The target was a CdiI immunity protein domain-containing protein from Paenibacillus.

Target sequence: MEYKKKISLYKLDVEGELNVSPFEYLDTFAIRSELHRSRDQLKQCDLQLIQYCDQQLLNRIEEFYSYIAEIYSFNDSKKPLEEWWWHLDRVVAGELIVELDK

Starting minibinder sequence: SSPKEARAAELAPKAIEFLEKELDDYIAAGLTLEQAKKVLRRTREIAKVLGLPQLAAFDRKVAGIVERLRQ

A model of the two together, with the target as the first chain:
């Protein structure tokens, strides 16, 4: 599994303009979930880059939520709450607090 | 129709294109039961937001594939 490529794809999506199809972000969040499941196998530099990408997503969270919510029901998500990218409704509402690594 | 229904009609062909590409990629790599079930689940999640009629034909196609792979 090539984690560098997956991190690069995630980075491209969270840094980019919201002019691609909202369906693309379903793949983006699936990649983020794969990185989460593999976190014990990642190097510190990879974890730091993922944290940077998470921060970019959080900086624009209302934009991403509004765009993706047109095609995804966040309030019906069955994903674990620790995978906060599947629960953007709760993040925007302040009901789910995301604390990035210290 | 309402603005929400108009937006859903605009997005439905894009949803189908997205789901078809995912399915075609899995078929090219050797479609597994788990992958087919993933596509079906995604189809139904999207249909919940956009409305079932636009995705009904695709749902039937993928559900048939899932059933065939179970046998």
């Amino acid at each position: 599994m090539e984690y560098k490529k997956k991190i690069s794809l995630y980075k491209l999506d969270v840094e980019g303009e919201l002019n691609v199809s909202p369906f693309e972000y379903l793949d983006t969040f699936a990649i983020r979930s794969e990185l989460h499941r593999s976190r014990d196998q990642l190097k510190q530099c990879d974890l730091q880059l993922i944290q940077y990408c998470d921060q970019q997503l959080l900086n624009r969270i209302e934009e991403f939520y509004s765009y993706i919510a047109e095609i995804y029901s966040f309030n019906d998500s069955k994903k674990p709450l620790e995978e906060w990218w599947w629960h953007l409704d709760r993040v925007v509402a302040g009901e789910l607090i995301v604390e990035l690594d210290k | 129709s309402s603005p929400k229904e108009a937006r859903a009609a605009e997005l439905a062909p894009k949803a189908i294109e997205f789901l078809e590409k995912e399915l075609d990629d899995y078929i090219a790599a050797g479609l597994t039961l788990e992958q087919a079930k993933k596509v079906l689940r995604r189809t139904r999640e999207i249909a919940k937001v956009l409305g079932l009629p636009q995705l009904a034909a695709f749902d039937r196609k993928v559900a048939g594939i899932v059933e065939r792979l179970r046998q």

All structures and outcomes described here were predicted by computer, and none was tested in the laboratory.

The first round made the substitution R42K in the binder's second helix, and predicted binding was greatly improved. Arg42 had formed a salt bridge with target Asp27 and rested against target Leu26, hydrogen bonding to its backbone. Lys42 paired instead with target Glu24 while lying against Asp27, and the whole binder shifted. Binder Phe18 moved from target Leu26 and Asp27 to Ser21 and Glu24, and binder Arg7 traded its salt bridge with target Glu70 for a hydrogen bond to that residue's backbone. Since the charge was conserved, the gain may have come from lysine's slimmer tip suiting this new arrangement. The variant became the parent sequence, the base for further substitutions.

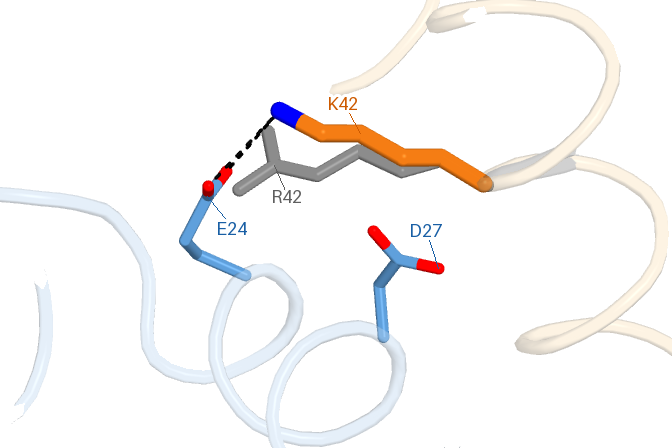
R42K beside target Glu24 and Asp27, with the old binder laid onto the new pose, the old side chain in gray, the new one in orange and target residues in blue. Here and below, any dashes link polar atoms that lie close in one sampled model; the description keeps to bonds found in a majority of the models.

K37E, also in the second helix, scored above the parent sequence. Neither the lysine nor the glutamate kept a steady contact with the target, so the contacts did not explain the benefit of this charge reversal. Glu37 was carried forward along with Lys42.

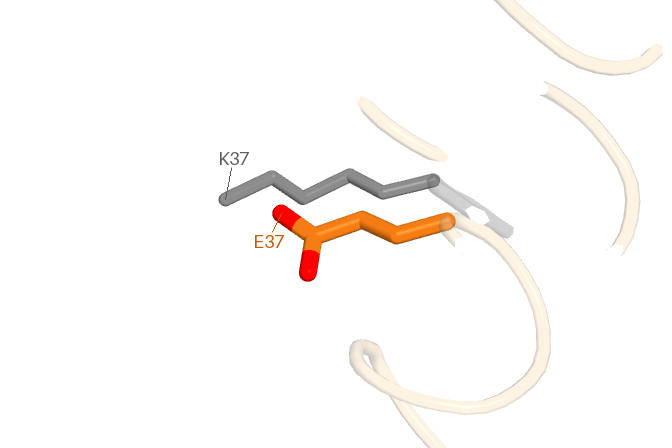
K37E, with no target residue close enough to be drawn.

Round three tried K14M in the first helix, and computed binding went down. Methionine lay against target Phe23, just as lysine had. Elsewhere, binder Lys48 came near the like charge of target Lys79, while binder Glu45 lost its unfavorable approach to target Glu34. These opposing changes gave no clear cause, but a more hydrophobic side chain was not automatically a better neighbor for an aromatic ring. Lys14 stayed.

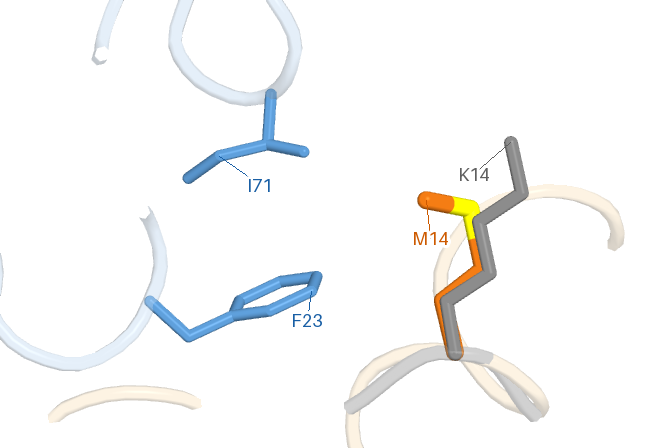
K14M with target Phe23 and Ile71.

With K42N, predicted binding was sharply reduced. Lys42 had supplied the salt bridge to target Glu24 and a contact with Asp27, whereas the asparagine variant could not be placed reliably on the target. A short, neutral amide probably lacked both the reach and the charge for this acidic patch, and the lysine was retained.

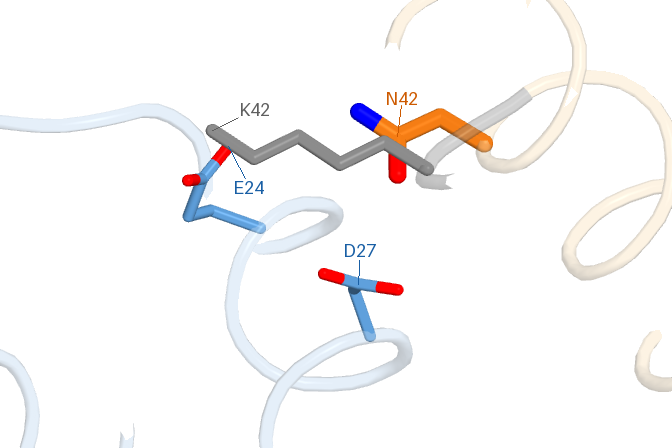
K42N with target Glu24 and Asp27.

Next came F18H, which was predicted to destabilize the complex severely. From the first helix, Phe18 had covered target Ser21, Phe23 and Glu24. With histidine, the binder's position became uncertain. Histidine is also aromatic, but its smaller, more polar ring was presumably a poor replacement on this surface. The parent sequence kept Phe18.

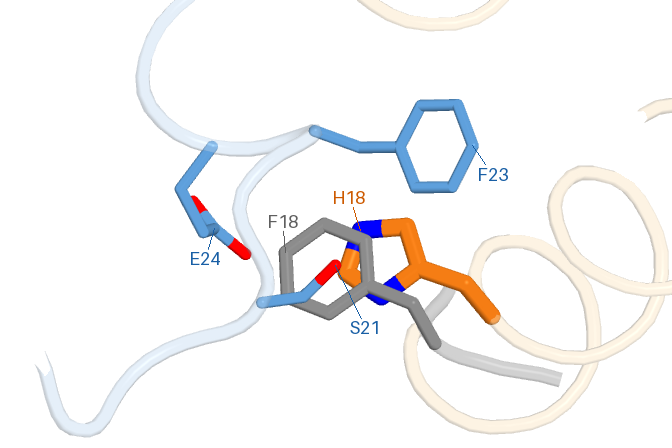
F18H with target Ser21, Phe23 and Glu24.

In round six, R7Q scored below the parent sequence and was set aside. The hydrogen bond from Arg7 to the backbone of target Glu70 disappeared, and glutamine only grazed target Ser73. Glutamine can donate hydrogen bonds too, so its shorter reach or missing positive charge was the likelier problem.

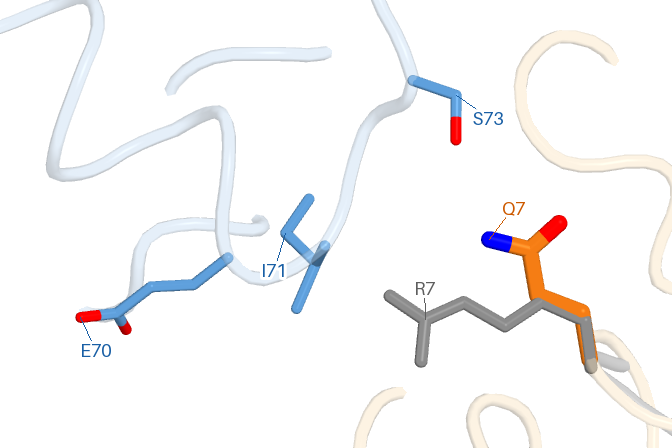
R7Q with target Glu70, Ile71 and Ser73.

L11V, one turn along the first helix, was expected to hurt binding badly. Leu11 had nestled against target Ile71, and the valine variant yielded no dependable model of the complex. Valine is hydrophobic as well, but it is shorter and less favorable in a helix, and it may have been unable to span the gap. Leu11 remained.

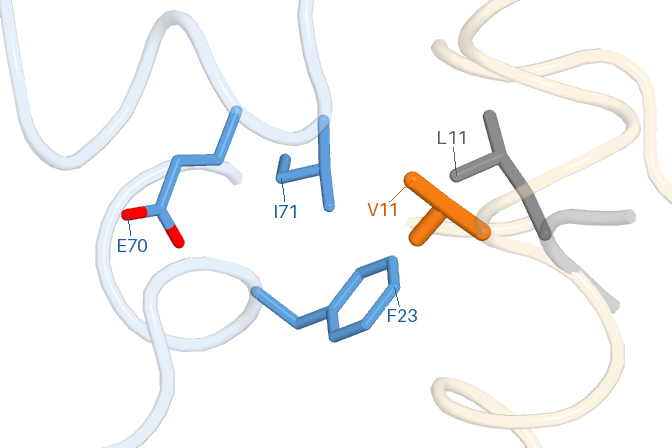
L11V, laid onto the earlier design's pose, with target Phe23, Glu70 and Ile71.

When A15V was tried, computed binding fell steeply. The methyl group of Ala15 had sat directly against target Phe23, and with valine no convincing placement emerged. The likely reading was that this spot had little room for a branched side chain, so that alanine was useful for being small. It was left in place.

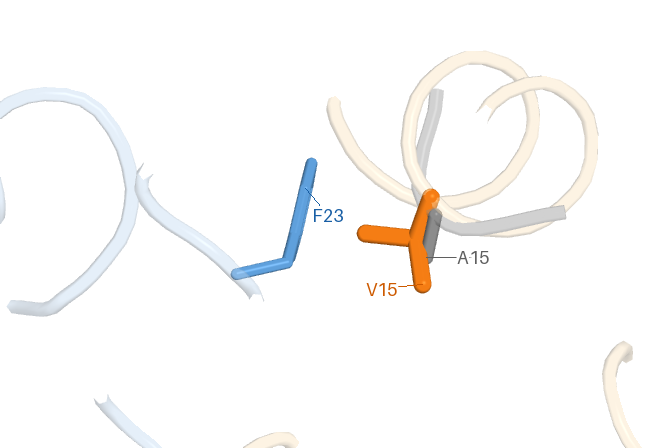
A15V, laid onto the earlier design's pose, with target Phe23.

Round nine returned to the second helix with V49D, which scored far below the parent sequence. Val49 had occupied a hydrophobic patch formed by target Leu26, Tyr72 and Trp86. Aspartate instead made a salt bridge with target Lys79, and binder Lys42 gained one with target Asp27. Meanwhile, binder Arg41 and Glu45 lost their contacts with target Ile31 and Ala30, respectively. The new charge pairs apparently could not repay the lost nonpolar packing, and Val49 was kept.

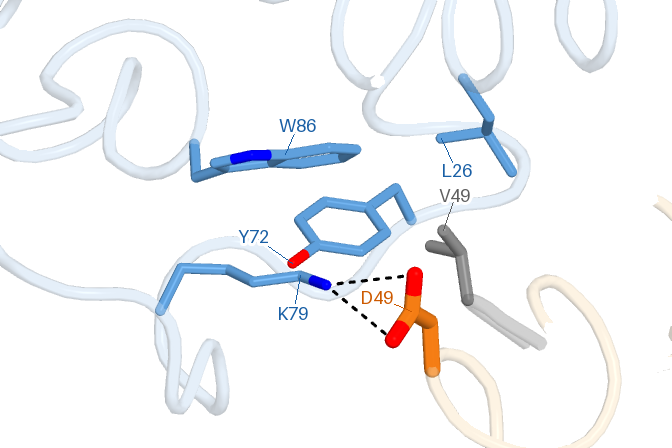
V49D with target Leu26, Tyr72, Lys79 and Trp86.

L11A greatly reduced predicted binding and was discarded. Alanine gave up the contact with target Ile71 and merely brushed Phe23. Binder Arg7 also lost its hydrogen bond to target Glu70, and binder Arg41 parted from target Ile31. Together with the valine result, this suggested that position 11 needed the length of leucine as well as its nonpolar character.

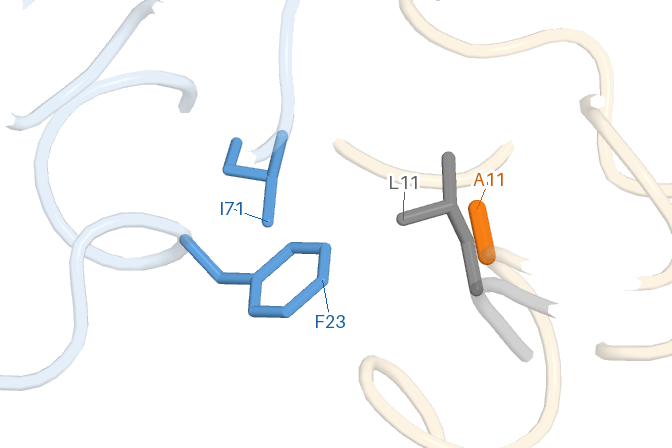
L11A with target Phe23 and Ile71.

The substitution L50I was predicted to destabilize the complex strongly. Leu50 had fitted against target Phe23, Leu26 and Tyr72, but isoleucine held no lasting contact with the target, and the neighboring binder Val49 lost touch with target Trp86. Leucine and isoleucine are isomers, so shape was the probable cause: branching next to the backbone puts the same atoms in different places. Leu50 stayed.

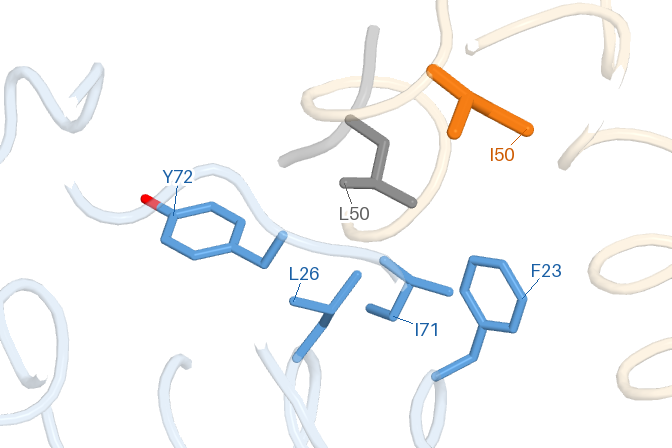
L50I with target Phe23, Leu26, Ile71 and Tyr72.

Round twelve introduced I46Y, and computed binding dropped by a wide margin. Ile46 had simply leaned on target Phe23. Tyrosine touched target Phe23, Leu26 and Asp27, and hydrogen bonded to Asp27 and the Phe23 backbone, while binder Lys42 gained a salt bridge with Asp27. However, binder Arg41 drew away from target Ile31, and binder Glu45 from target Ala30 and Glu34. The bulky ring may have disturbed the seating of the second helix despite its richer local contacts. Ile46 was retained.

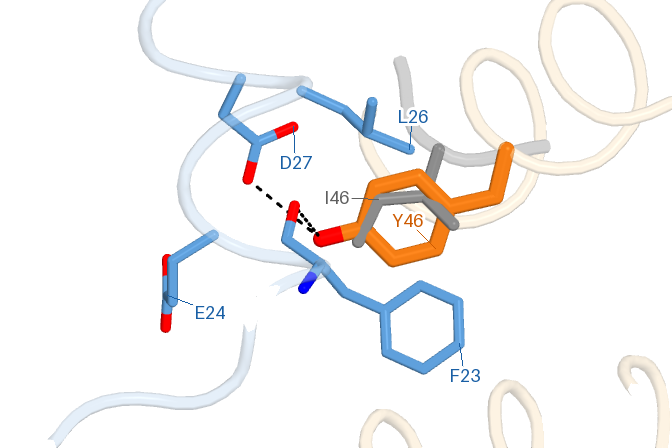
I46Y with target Phe23, Glu24, Leu26 and Asp27.

R7A was expected to hurt binding greatly. Alanine had no steady partner on the target, so the hydrogen bond to the backbone of target Glu70 was gone, and binder Arg41 again lost target Ile31. The penalty exceeded that of glutamine, consistent with this position favoring a long side chain able to donate hydrogen bonds. Arg7 remained.

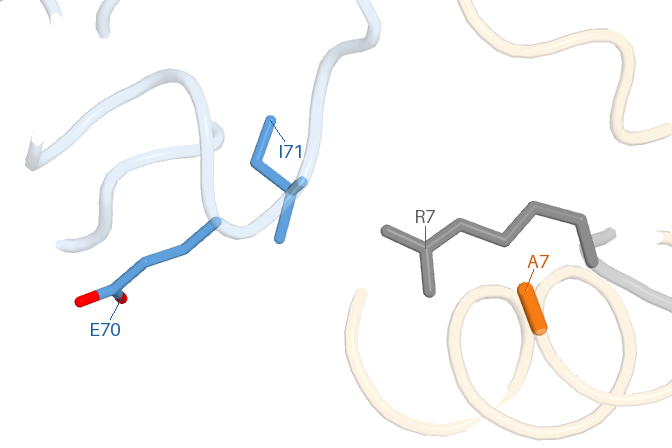
R7A with target Glu70 and Ile71.

With E45I, in the second helix, computed binding went up. Glu45 had touched target Ala30 but placed its negative charge near target Glu34. Isoleucine kept the Ala30 contact and extended to target Leu26 and Asp27, although binder Arg41 let go of target Ile31. Relief of charge repulsion, added packing or both could have accounted for the gain. This variant became the parent sequence.

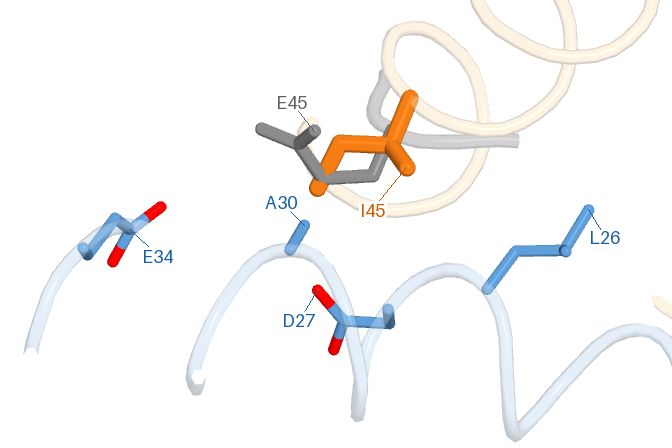
E45I with target Leu26, Asp27, Ala30 and Glu34.

L50W scored far below the new parent sequence and was dropped. Where leucine had met target Phe23, Leu26 and Tyr72, tryptophan left the binder without a trustworthy placement. Its large ring system was probably too much for a site that had already been sensitive to a change in branching.

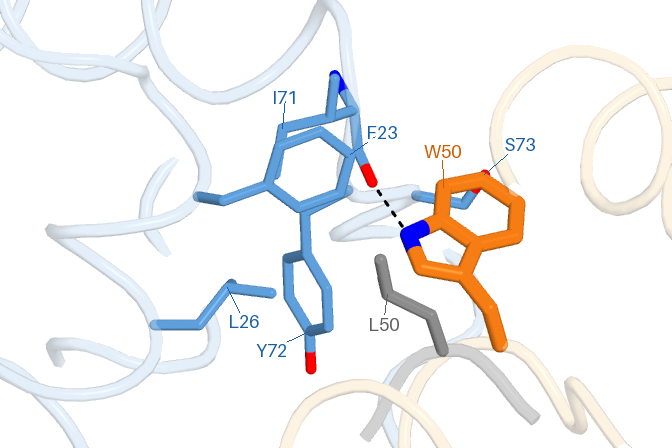
L50W with target Phe23, Leu26, Ile71, Tyr72 and Ser73.

Round sixteen tested I45N, and predicted binding was essentially unchanged. Asparagine still touched target Ala30 and replaced the packing against Leu26 and Asp27 with a hydrogen bond to Asp27, while binder Arg41 lost a salt bridge with target Glu34. That a neutral polar residue did about as well as isoleucine suggested that E45I had helped mainly by removing the negative charge. Ile45 was kept.

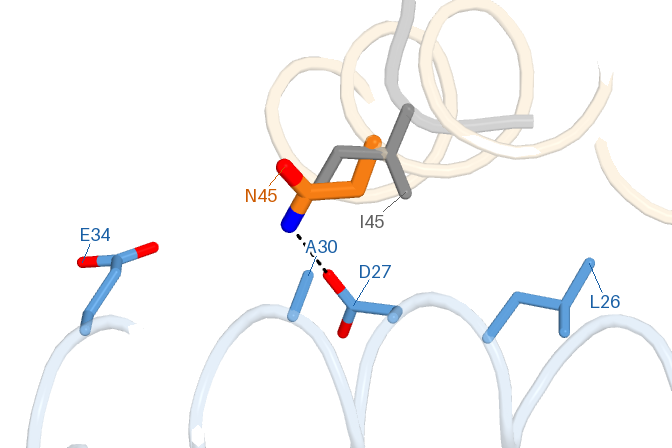
I45N with target Leu26, Asp27, Ala30 and Glu34.

The best design overall combined K37E, R42K and E45I, and its predicted binding was far above that of the start, with a confidently modelled interface.

Final minibinder sequence: SSPKEARAAELAPKAIEFLEKELDDYIAAGLTLEQAEKVLRKTRIIAKVLGLPQLAAFDRKVAGIVERLRQ

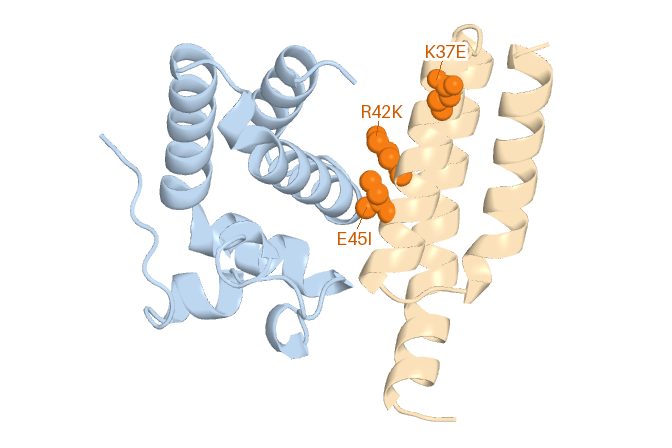
The whole final complex, with the target in pale blue, the binder in pale orange and the side chains from K37E, R42K and E45I as orange spheres.

Taken together, the predictions favored a binder that fitted closely around the target's hydrophobic Phe23, Leu26, Ile71, Tyr72 and Trp86. On the binder's first helix, this meant leucine's reach at position 11, a small alanine at 15 and a nonpolar aromatic ring at 18. Lysine was preferred to methionine at 14, and a long arginine at 7 reached the backbone of target Glu70. On the second helix, it meant the moderately sized aliphatic residues Ile46, Val49 and Leu50.

Facing the target's acidic Glu24, Asp27 and Glu34, the predictions favored lysine at binder position 42 and an uncharged residue, polar or nonpolar, at 45. Glutamate was preferred at 37 for reasons the contacts did not reveal. The changes to avoid were shortening the side chains at 7, 11 or 42, adding bulk at 15, 46 or 50, moving the branch point at 50, and putting polarity or charge at 18 or 49, even when a new hydrogen bond or salt bridge appeared in the model.